# Fitting a minibinder to a GrpB family protein

How does a small helical protein settle against a surface where acidic and basic side chains lie among hydrophobic ones and exposed loop backbone? That is the problem posed by this site on a bacterial GrpB family protein.

The target sequence: MNVIVVAHDPRWARDFERESEALHAALDTPPVAVHHIGSTAIAGILAKPVVDLLGVVADLDRIDRCSATMRGLGYEVMGPYGIEGRRYFRKSGADGRRTHHLHVFAAGSPQIERHLAFRDYLREHPSKAAEYSALKARLAADGASMDAYIEAKAPFIAATDALAVDWYRRRDCRGSAGTSPG

The starting binder, 66 residues long: DYYDYYKKYLSIKDEGDRYSYKNLIEVYFLRKEYAYYKKTDPEYGAFLKYEIDRVENKLYLYAIGE

Folding the sequences together gives this model.
């Protein structure tokens, strides 16, 4: 069994903020926005202890020109890595353990909305977050391989993605996207 | 070369990265087939497009749920 999930750690939000500040300081053209996403951004759910960041840029050419800077911050530069319109970066600590994932999209990408909606929906719906956390706990306790773990979560994620995007658009028709932390 | 992709897949240590790599390679080869068949066999082309969409969606769901 290779799946390790842990209880929510409030230090992840601090880690995100420091990483966001480092990105802003190092990049000649800083991202328009940097958001804390993924399970480490949602209190009350089990998560792999890897901080996911979502960067929004005016266009992808700007971040493509910054590969050397990204490597200087300790990131591997992975390109789209299977998701069209994404630039993916991954960072590991001195012990070789993964610490950060950075997903960059150009402003207007529907993937930005999907990530933020999923996060915000689960933040605002504790019972749904508890369902997700219980699913992860059960799969880890059952000894699921990582592939099996990922595949077994997919129906929950797909159903929640649809609900979250619909909810987000109805709530956000007044321009409330900036009210979420991180 | 197809065999080179498989060797790279086996070298990836992080299992989440391996999952992503496996699926992106599947999409790559499906897209090559689609480019050929979309005009020469539109029914099979439509099947390939459906398969591309299905595999890409696995990557999107993985990223969202991570």
């Amino acid at each position: 069994m290779n799946v390790i999930v842990v209880a929510h750690d409030p230090r992840w939000a601090r880690d995100f903020e420091r990483e966001s500040e480092a990105l802003h300081a190092a990049l000649d053209t800083p991202p328009v926005a940097v958001h804390h996403i993924g399970s480490t951004a949602i209190a009350g759910i089990l998560a792999k202890p890897v901080v996911d960041l979502l960067g929004v840029v005016a266009d992808l050419d700007r971040i493509d020109r910054c590969s050397a800077t990204m490597r200087g911050l300790g990131y591997e530069v992975m390109g789209p890595y299977g998701i069209e319109g994404r630039r993916y970066f991954r960072k590991s600590g001195a012990d070789g353990r993964r610490t950060h994932h950075l997903h960059v999209f150009a402003a207007g990408s529907p993937q930005i909305e999907r990530h933020l909606a999923f996060r915000d929906y689960l933040r605002e719906h504790p019972s749904k977050a508890a369902e997700y956390s219980a699913l992860k706990a059960r799969l880890a306790a059952d000894g699921a391989s990582m592939d099996a773990y990922i595949e077994a979560k997919a129906p929950f994620i797909a159903a929640t993605d649809a609900l979250a995007v619909d909810w987000y658009r109805r709530r956000d028709c007044r321009g409330s996207a900036g009210t979420s932390p991180g | 070369d197809y065999y080179d992709y498989y060797k790279k897949y086996l070298s990836i240590k992080d299992e989440g990265d391996r999952y992503s790599y496996k699926n992106l390679i599947e999409v790559y080869f499906l897209r090559k087939e689609y480019a050929y068949y979309k005009k020469t066999d539109p029914e099979y082309g439509a099947f390939l497009k459906y398969e591309i969409d299905r595999v890409e969606n696995k990557l999107y769901l993985y990223a969202i749920g991570e």

Every structure and every change in binding here is computed, not measured. Each mutant is compared with the parent, the best design up to that point. Substitutions are always in the binder.

## 1. Y19M

Binder Y19, in helix 2, rests on target I150 and E151 and hydrogen-bonds to E151. How would affinity compare with methionine here?

Prediction: lower. M19 meets target D147 instead, the pose shifts, and binder K22 loses its salt bridge to D147. Methionine probably cannot replace the broad ring and its hydroxyl.

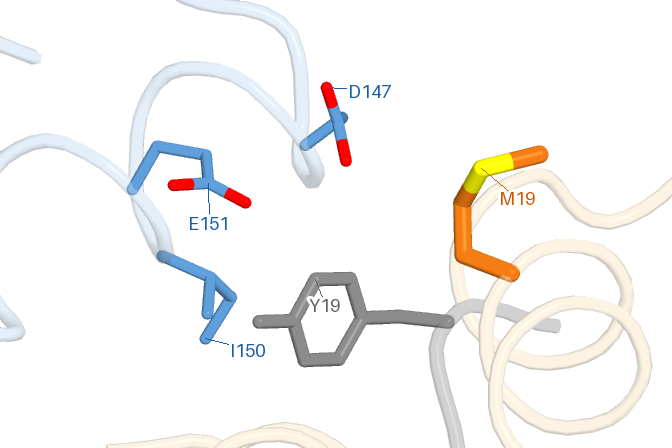
Y19M near target D147, I150 and E151, with the old side chain gray, the new one orange and target residues blue. These views use one predicted model apiece and draw its polar contacts as dashes; a bond that most other predictions lack is treated as absent in the text.

## 2. I64G

Binder I64, in helix 3, lies against target R114, F118 and I157. Will I64G let the binder engage more strongly?

Prediction: no, less strongly. The binder repositions, and G64 only grazes target G38, D52 and H103. Removing the side chain likely leaves space unfilled and loosens the helix.

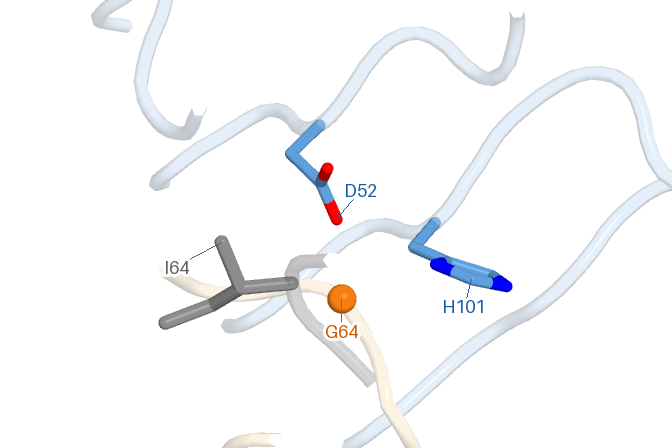
I64G near target D52 and H101, with the old binder laid onto the new pose.

## 3. L24Y

Binder L24, in helix 2, contacts Y81 and G82 in a target loop. What does L24Y do to affinity?

Prediction: it raises it, and this mutant becomes the parent. Y24 keeps the Y81 contact, while binder V27 and R31 gain contacts with target G82, and R31 with target E84. The ring may seat helix 2 better along the loop.

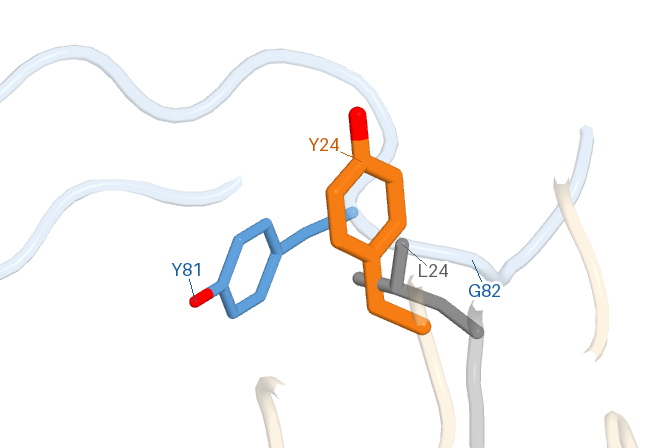
L24Y beside target Y81 and G82.

## 4. A63E/E66Q

Binder A63, in helix 3, brushes target R86, H103 and H115. The binder's terminal E66 hydrogen-bonds to target S39 and H101, close to the target's acidic D52. Does A63E/E66Q reduce affinity?

Prediction: no, affinity seems steady, and the parent stays. In a shifted pose, E63 forms a salt bridge with target R86, and Q66 lies against target F118 and I157. Losses elsewhere, including binder L61's contact with target A158, may offset these gains.

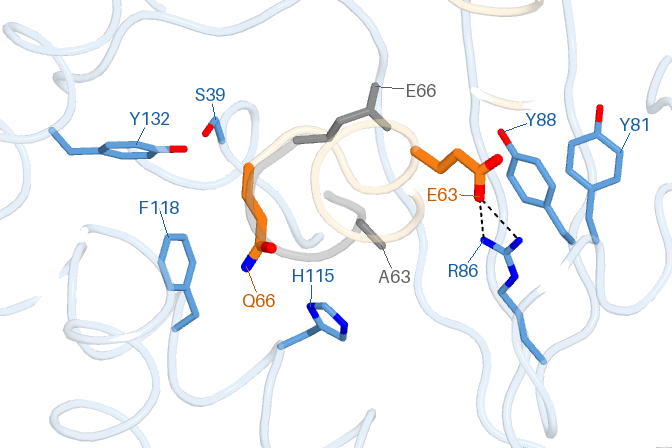
A63E/E66Q among target S39, Y81, R86, Y88, H115, F118 and Y132.

## 5. Y60L/E66Q

Binder Y60, in helix 3, contacts target I83, Q111 and R114, and binder E66 still sits near target D52. Is Y60L/E66Q favourable or unfavourable for binding?

Prediction: favourable, and both substitutions carry forward. L60 retains target I83 and Q111, and Q66 keeps the bonds to target S39 and H101. Relieving repulsion from D52 plausibly helps, although neither substitution is tested alone.

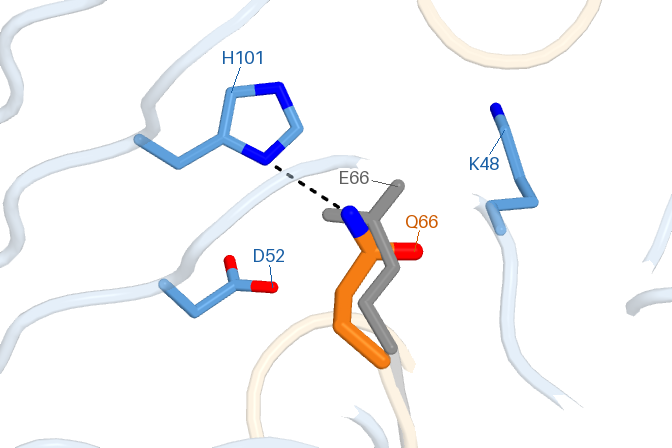
E66Q near target K48, D52 and H101.

## 6. Y19Q

Binder Y19 still covers target I150 and E151. Is the Y19Q mutant the better binder?

Prediction: no, worse. Q19 scarcely reaches target D147, and binder K22 and K58 lose their salt bridges to target D147 and E151. A polar group without the ring appears insufficient.

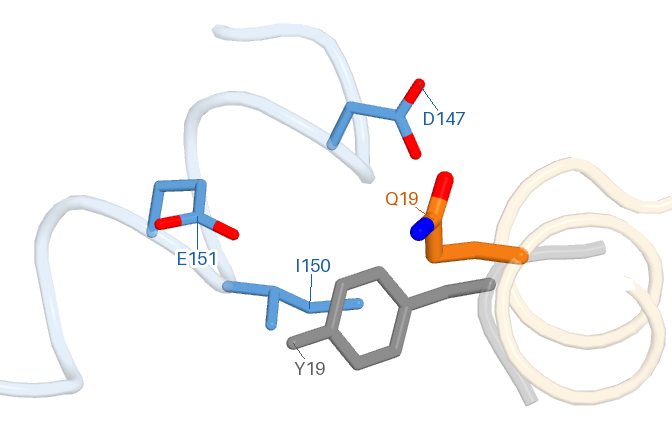
Y19Q near target D147, I150 and E151.

## 7. Y21Q/E56M

Binder Y21, in helix 2, skims target Y81. Binder E56, in helix 3, leans on target I83 and hydrogen-bonds to the backbone of target E84. How would a Y21Q/E56M version compare?

Prediction: lower affinity than the parent. Q21 gains a hydrogen bond to target Y81, but M56 makes only glancing contact with the loop. Losing the backbone bond may matter, though either substitution could be responsible.

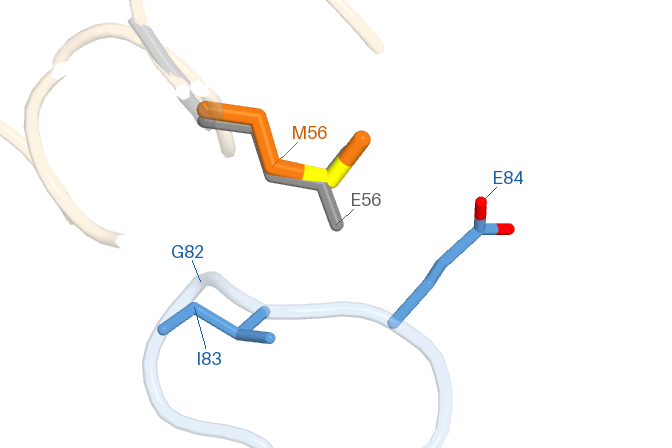
E56M beside target G82, I83 and E84.

## 8. E15D/L60I

Binder E15, in helix 2, touches target M146 and hydrogen-bonds to its backbone, while binder L60 meets target I83 and Q111. Will E15D/L60I strengthen binding?

Prediction: no, it is about as strong, and the parent stays. D15 loses the hydrogen bond, but both new side chains keep the same packing partners, which probably explains the tolerance.

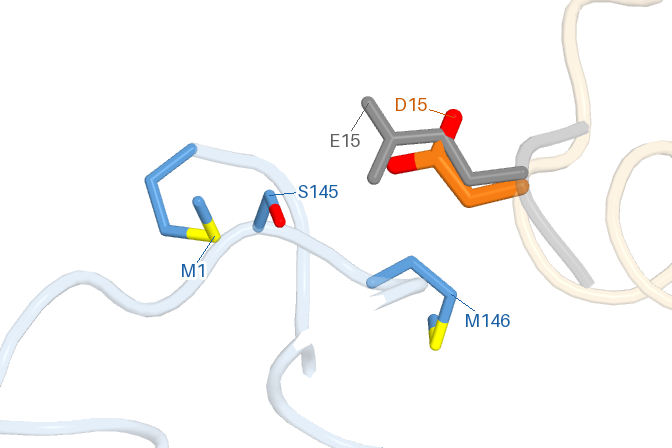
E15D near target M1, S145 and M146.

## 9. E56L

Binder E56 holds the target loop at I83 and the E84 backbone. What does leucine here do to affinity?

Prediction: it lowers it sharply. L56 merely brushes target G82, and binder Y19 loses its hold on target E151. Leucine's side chain cannot hydrogen-bond, so an anchor on the loop is probably lost.

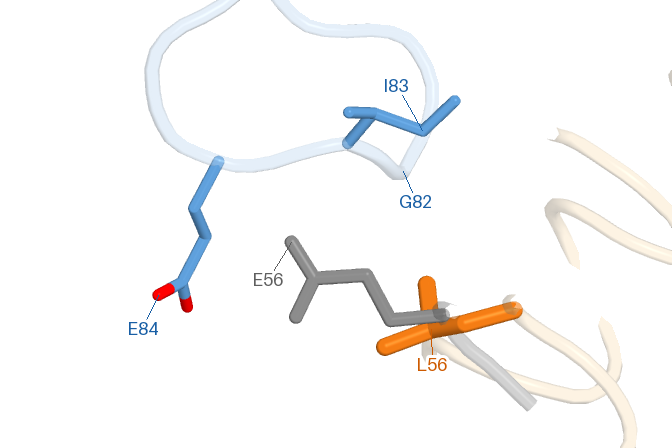
E56L beside target G82, I83 and E84.

## 10. Y19E

Binder Y19 presents a neutral ring to target I150 and E151. Does Y19E reduce affinity?

Prediction: yes, affinity seems to decrease. E19 puts negative charge near target D147, which loses its salt bridge with binder K22. Repulsion may contribute, but the missing tyrosine is what all three replacements share.

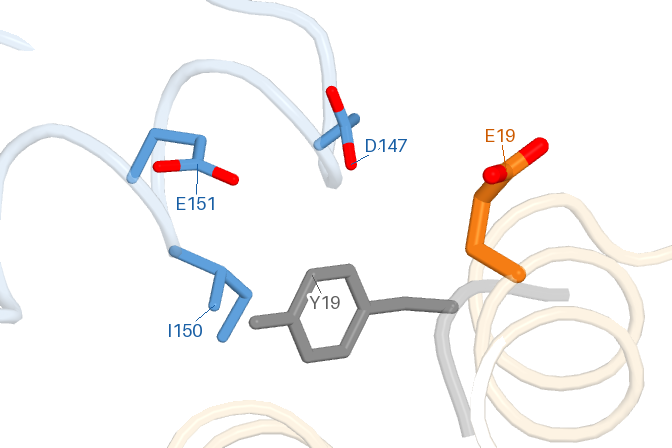
Y19E near target D147, I150 and E151.

## 11. D17L/A63S

Binder D17, in helix 2, forms salt bridges with target R90 and R98, and binder A63 lightly touches target R86, H103 and H115. Is D17L/A63S favourable or unfavourable?

Prediction: unfavourable. L17 lies against the arginines without balancing their charge, while S63 hydrogen-bonds to both histidines. The lost salt bridges are the likelier cause, but the two effects are not separated.

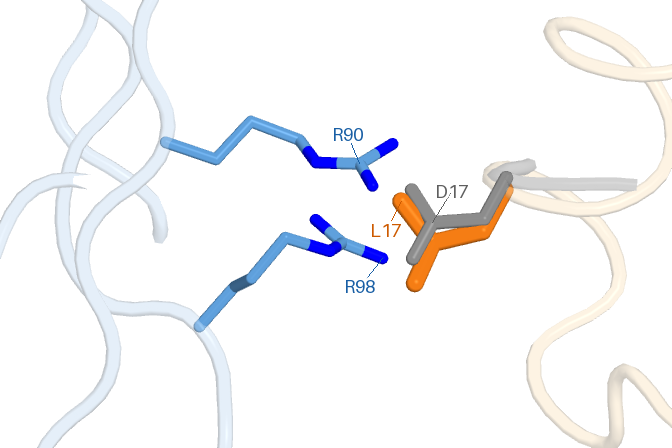
D17L beside target R90 and R98.

## 12. Y21I

Binder Y21 makes only marginal contact with target Y81. Is Y21I the better binder?

Prediction: no, far worse. I21 touches Y81 just as lightly, so the contacts do not explain the drop. Perhaps a side chain branched next to the backbone suits this helix poorly.

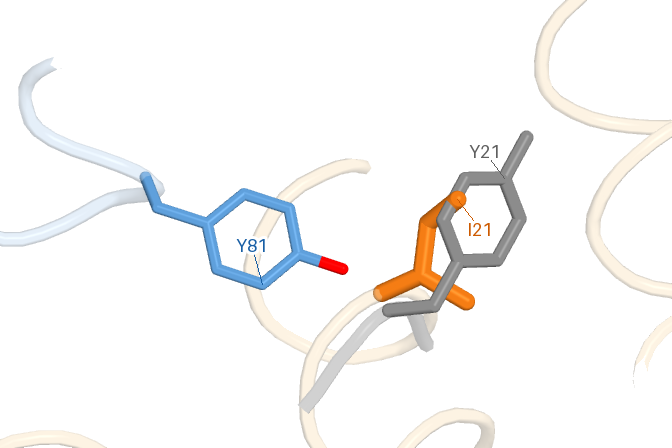
Y21I near target Y81.

## 13. Y21F

Imagine removing only the hydroxyl from binder Y21, at the edge of target Y81. How would affinity compare?

Prediction: roughly unchanged, and the parent stays. F21 still skims Y81, although binder R31 loses its salt bridge to target E84. The ring seems to matter more than the hydroxyl.

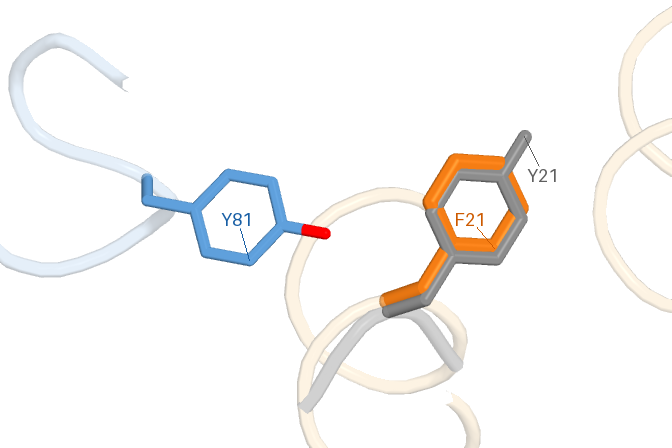
Y21F near target Y81.

## 14. Y62H

Binder Y62, in helix 3, rests on target I150. Will Y62H let the binder engage more strongly?

Prediction: no, about as strongly, so tyrosine stays. H62 also rests on I150, suggesting that a smaller ring can serve.

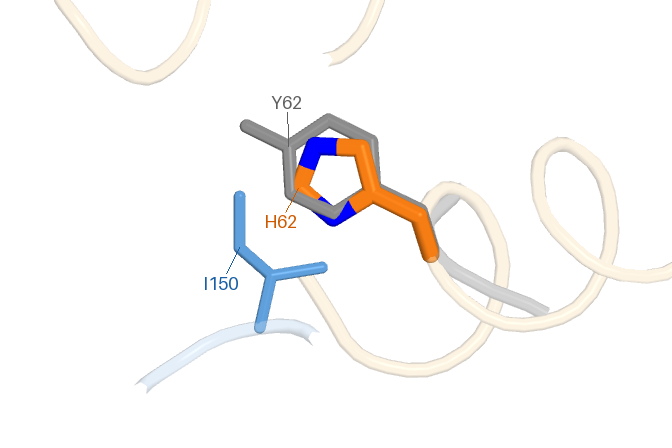
Y62H beside target I150.

## 15. Y24L/Q66E

Binder Y24 contacts target Y81, and binder Q66 bonds to target S39 and H101. What does restoring both starting residues do to affinity?

Prediction: it lowers it greatly. L24 still meets Y81, but binder V27 and R31 let go of target G82, and E66 returns negative charge near target D52. A looser grip on the loop and renewed repulsion may both contribute.

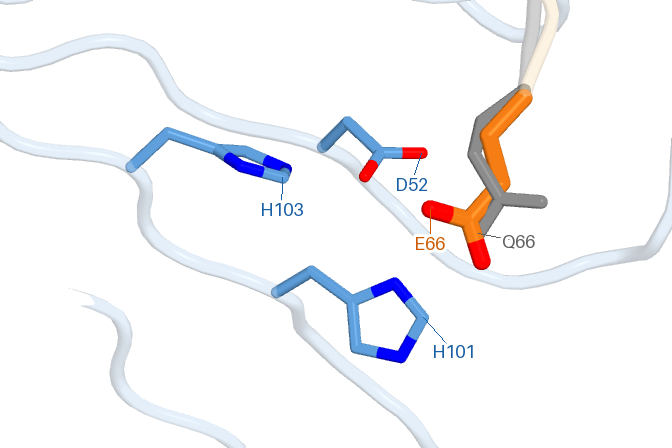
Q66E near target D52, H101 and H103.

## 16. Y21T

Binder Y21 again lies just within reach of target Y81. Does Y21T reduce affinity?

Prediction: yes, it seems to decrease, even though T21 gains a hydrogen bond to Y81. The contacts offer no explanation. An aromatic ring here may support the binder's own structure, since only phenylalanine has been tolerated.

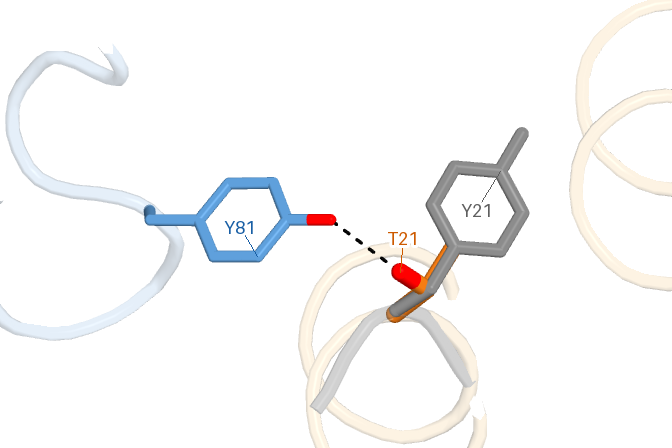
Y21T near target Y81.

## 17. E56K

Binder E56 touches target I83 and bonds to the backbone of the target's acidic E84. Is reversing its charge favourable or unfavourable?

Prediction: strongly unfavourable. K56 forms a salt bridge with E84, but the backbone bond and I83 contact disappear, and binder L60 leaves target Q111. As with methionine and leucine, losing glutamate's fit to the loop is the likely cost.

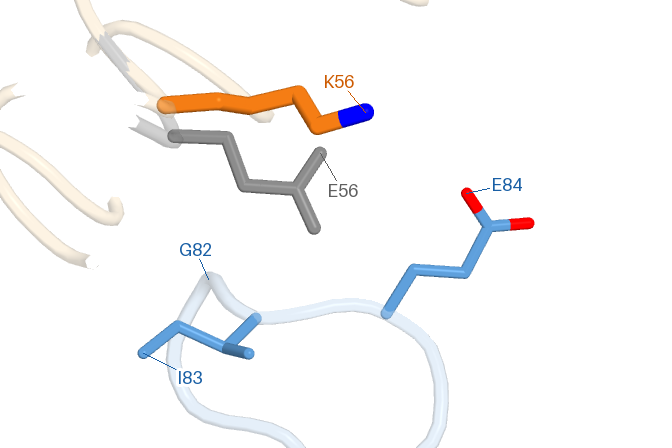
E56K beside target G82, I83 and E84.

## 18. I64Q

Binder I64 now sits against target R114, H115 and F118. Is I64Q the better binder?

Prediction: yes, better, and it becomes the parent. Q64 keeps those contacts, reaches target I157, and hydrogen-bonds to target H115, D161 and the R114 backbone. Glutamine apparently fills the space, as glycine cannot, while satisfying nearby polar groups.

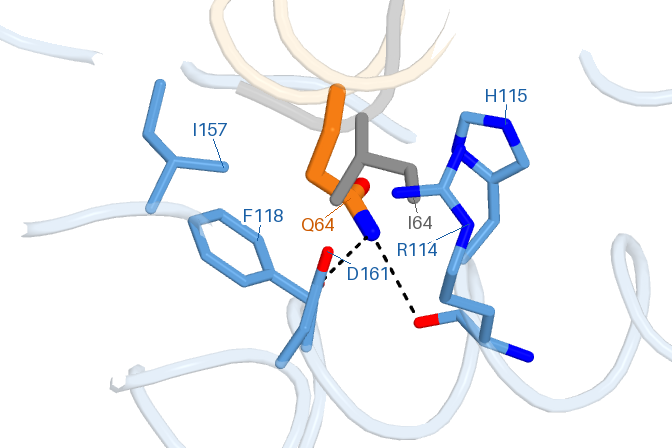
I64Q among target R114, H115, F118, I157 and D161.

## What this target wants

The best design carries L24Y/Y60L/I64Q/E66Q. It is predicted to bind far better than the start, with a confidently modelled interface.

Its sequence: DYYDYYKKYLSIKDEGDRYSYKNYIEVYFLRKEYAYYKKTDPEYGAFLKYEIDRVENKLLLYAQGQ

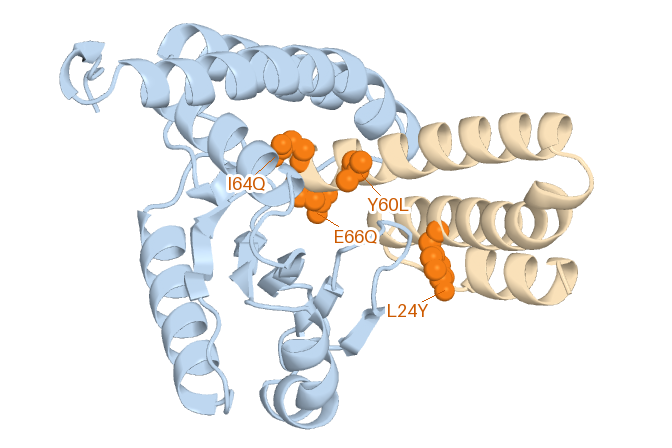
The final complex, with the target pale blue, the binder pale orange and side chains that differ from the start as orange spheres.

Along binder helix 2, the predictions favour tyrosine at 19 against target I150 and E151, tyrosine at 24 against target Y81, and an aromatic ring at 21. Less certainly, they favour an acid at 17, facing target R90 and R98.

Along helix 3, they favour glutamate at 56 for the target's loop backbone, and glutamine at 64, which both packs and hydrogen-bonds. Leucine at 60 and neutral glutamine at the terminal position 66 are favoured as a pair. Positions 15, 60 and 62 appear to tolerate similar side chains.

They disfavour losing the rings at 19 and 21, emptying position 64, putting a hydrophobic or positive residue at 56 and, probably, placing acids beside target D52 or D147. A new hydrogen bond or salt bridge has to be weighed against what the old side chain supplied.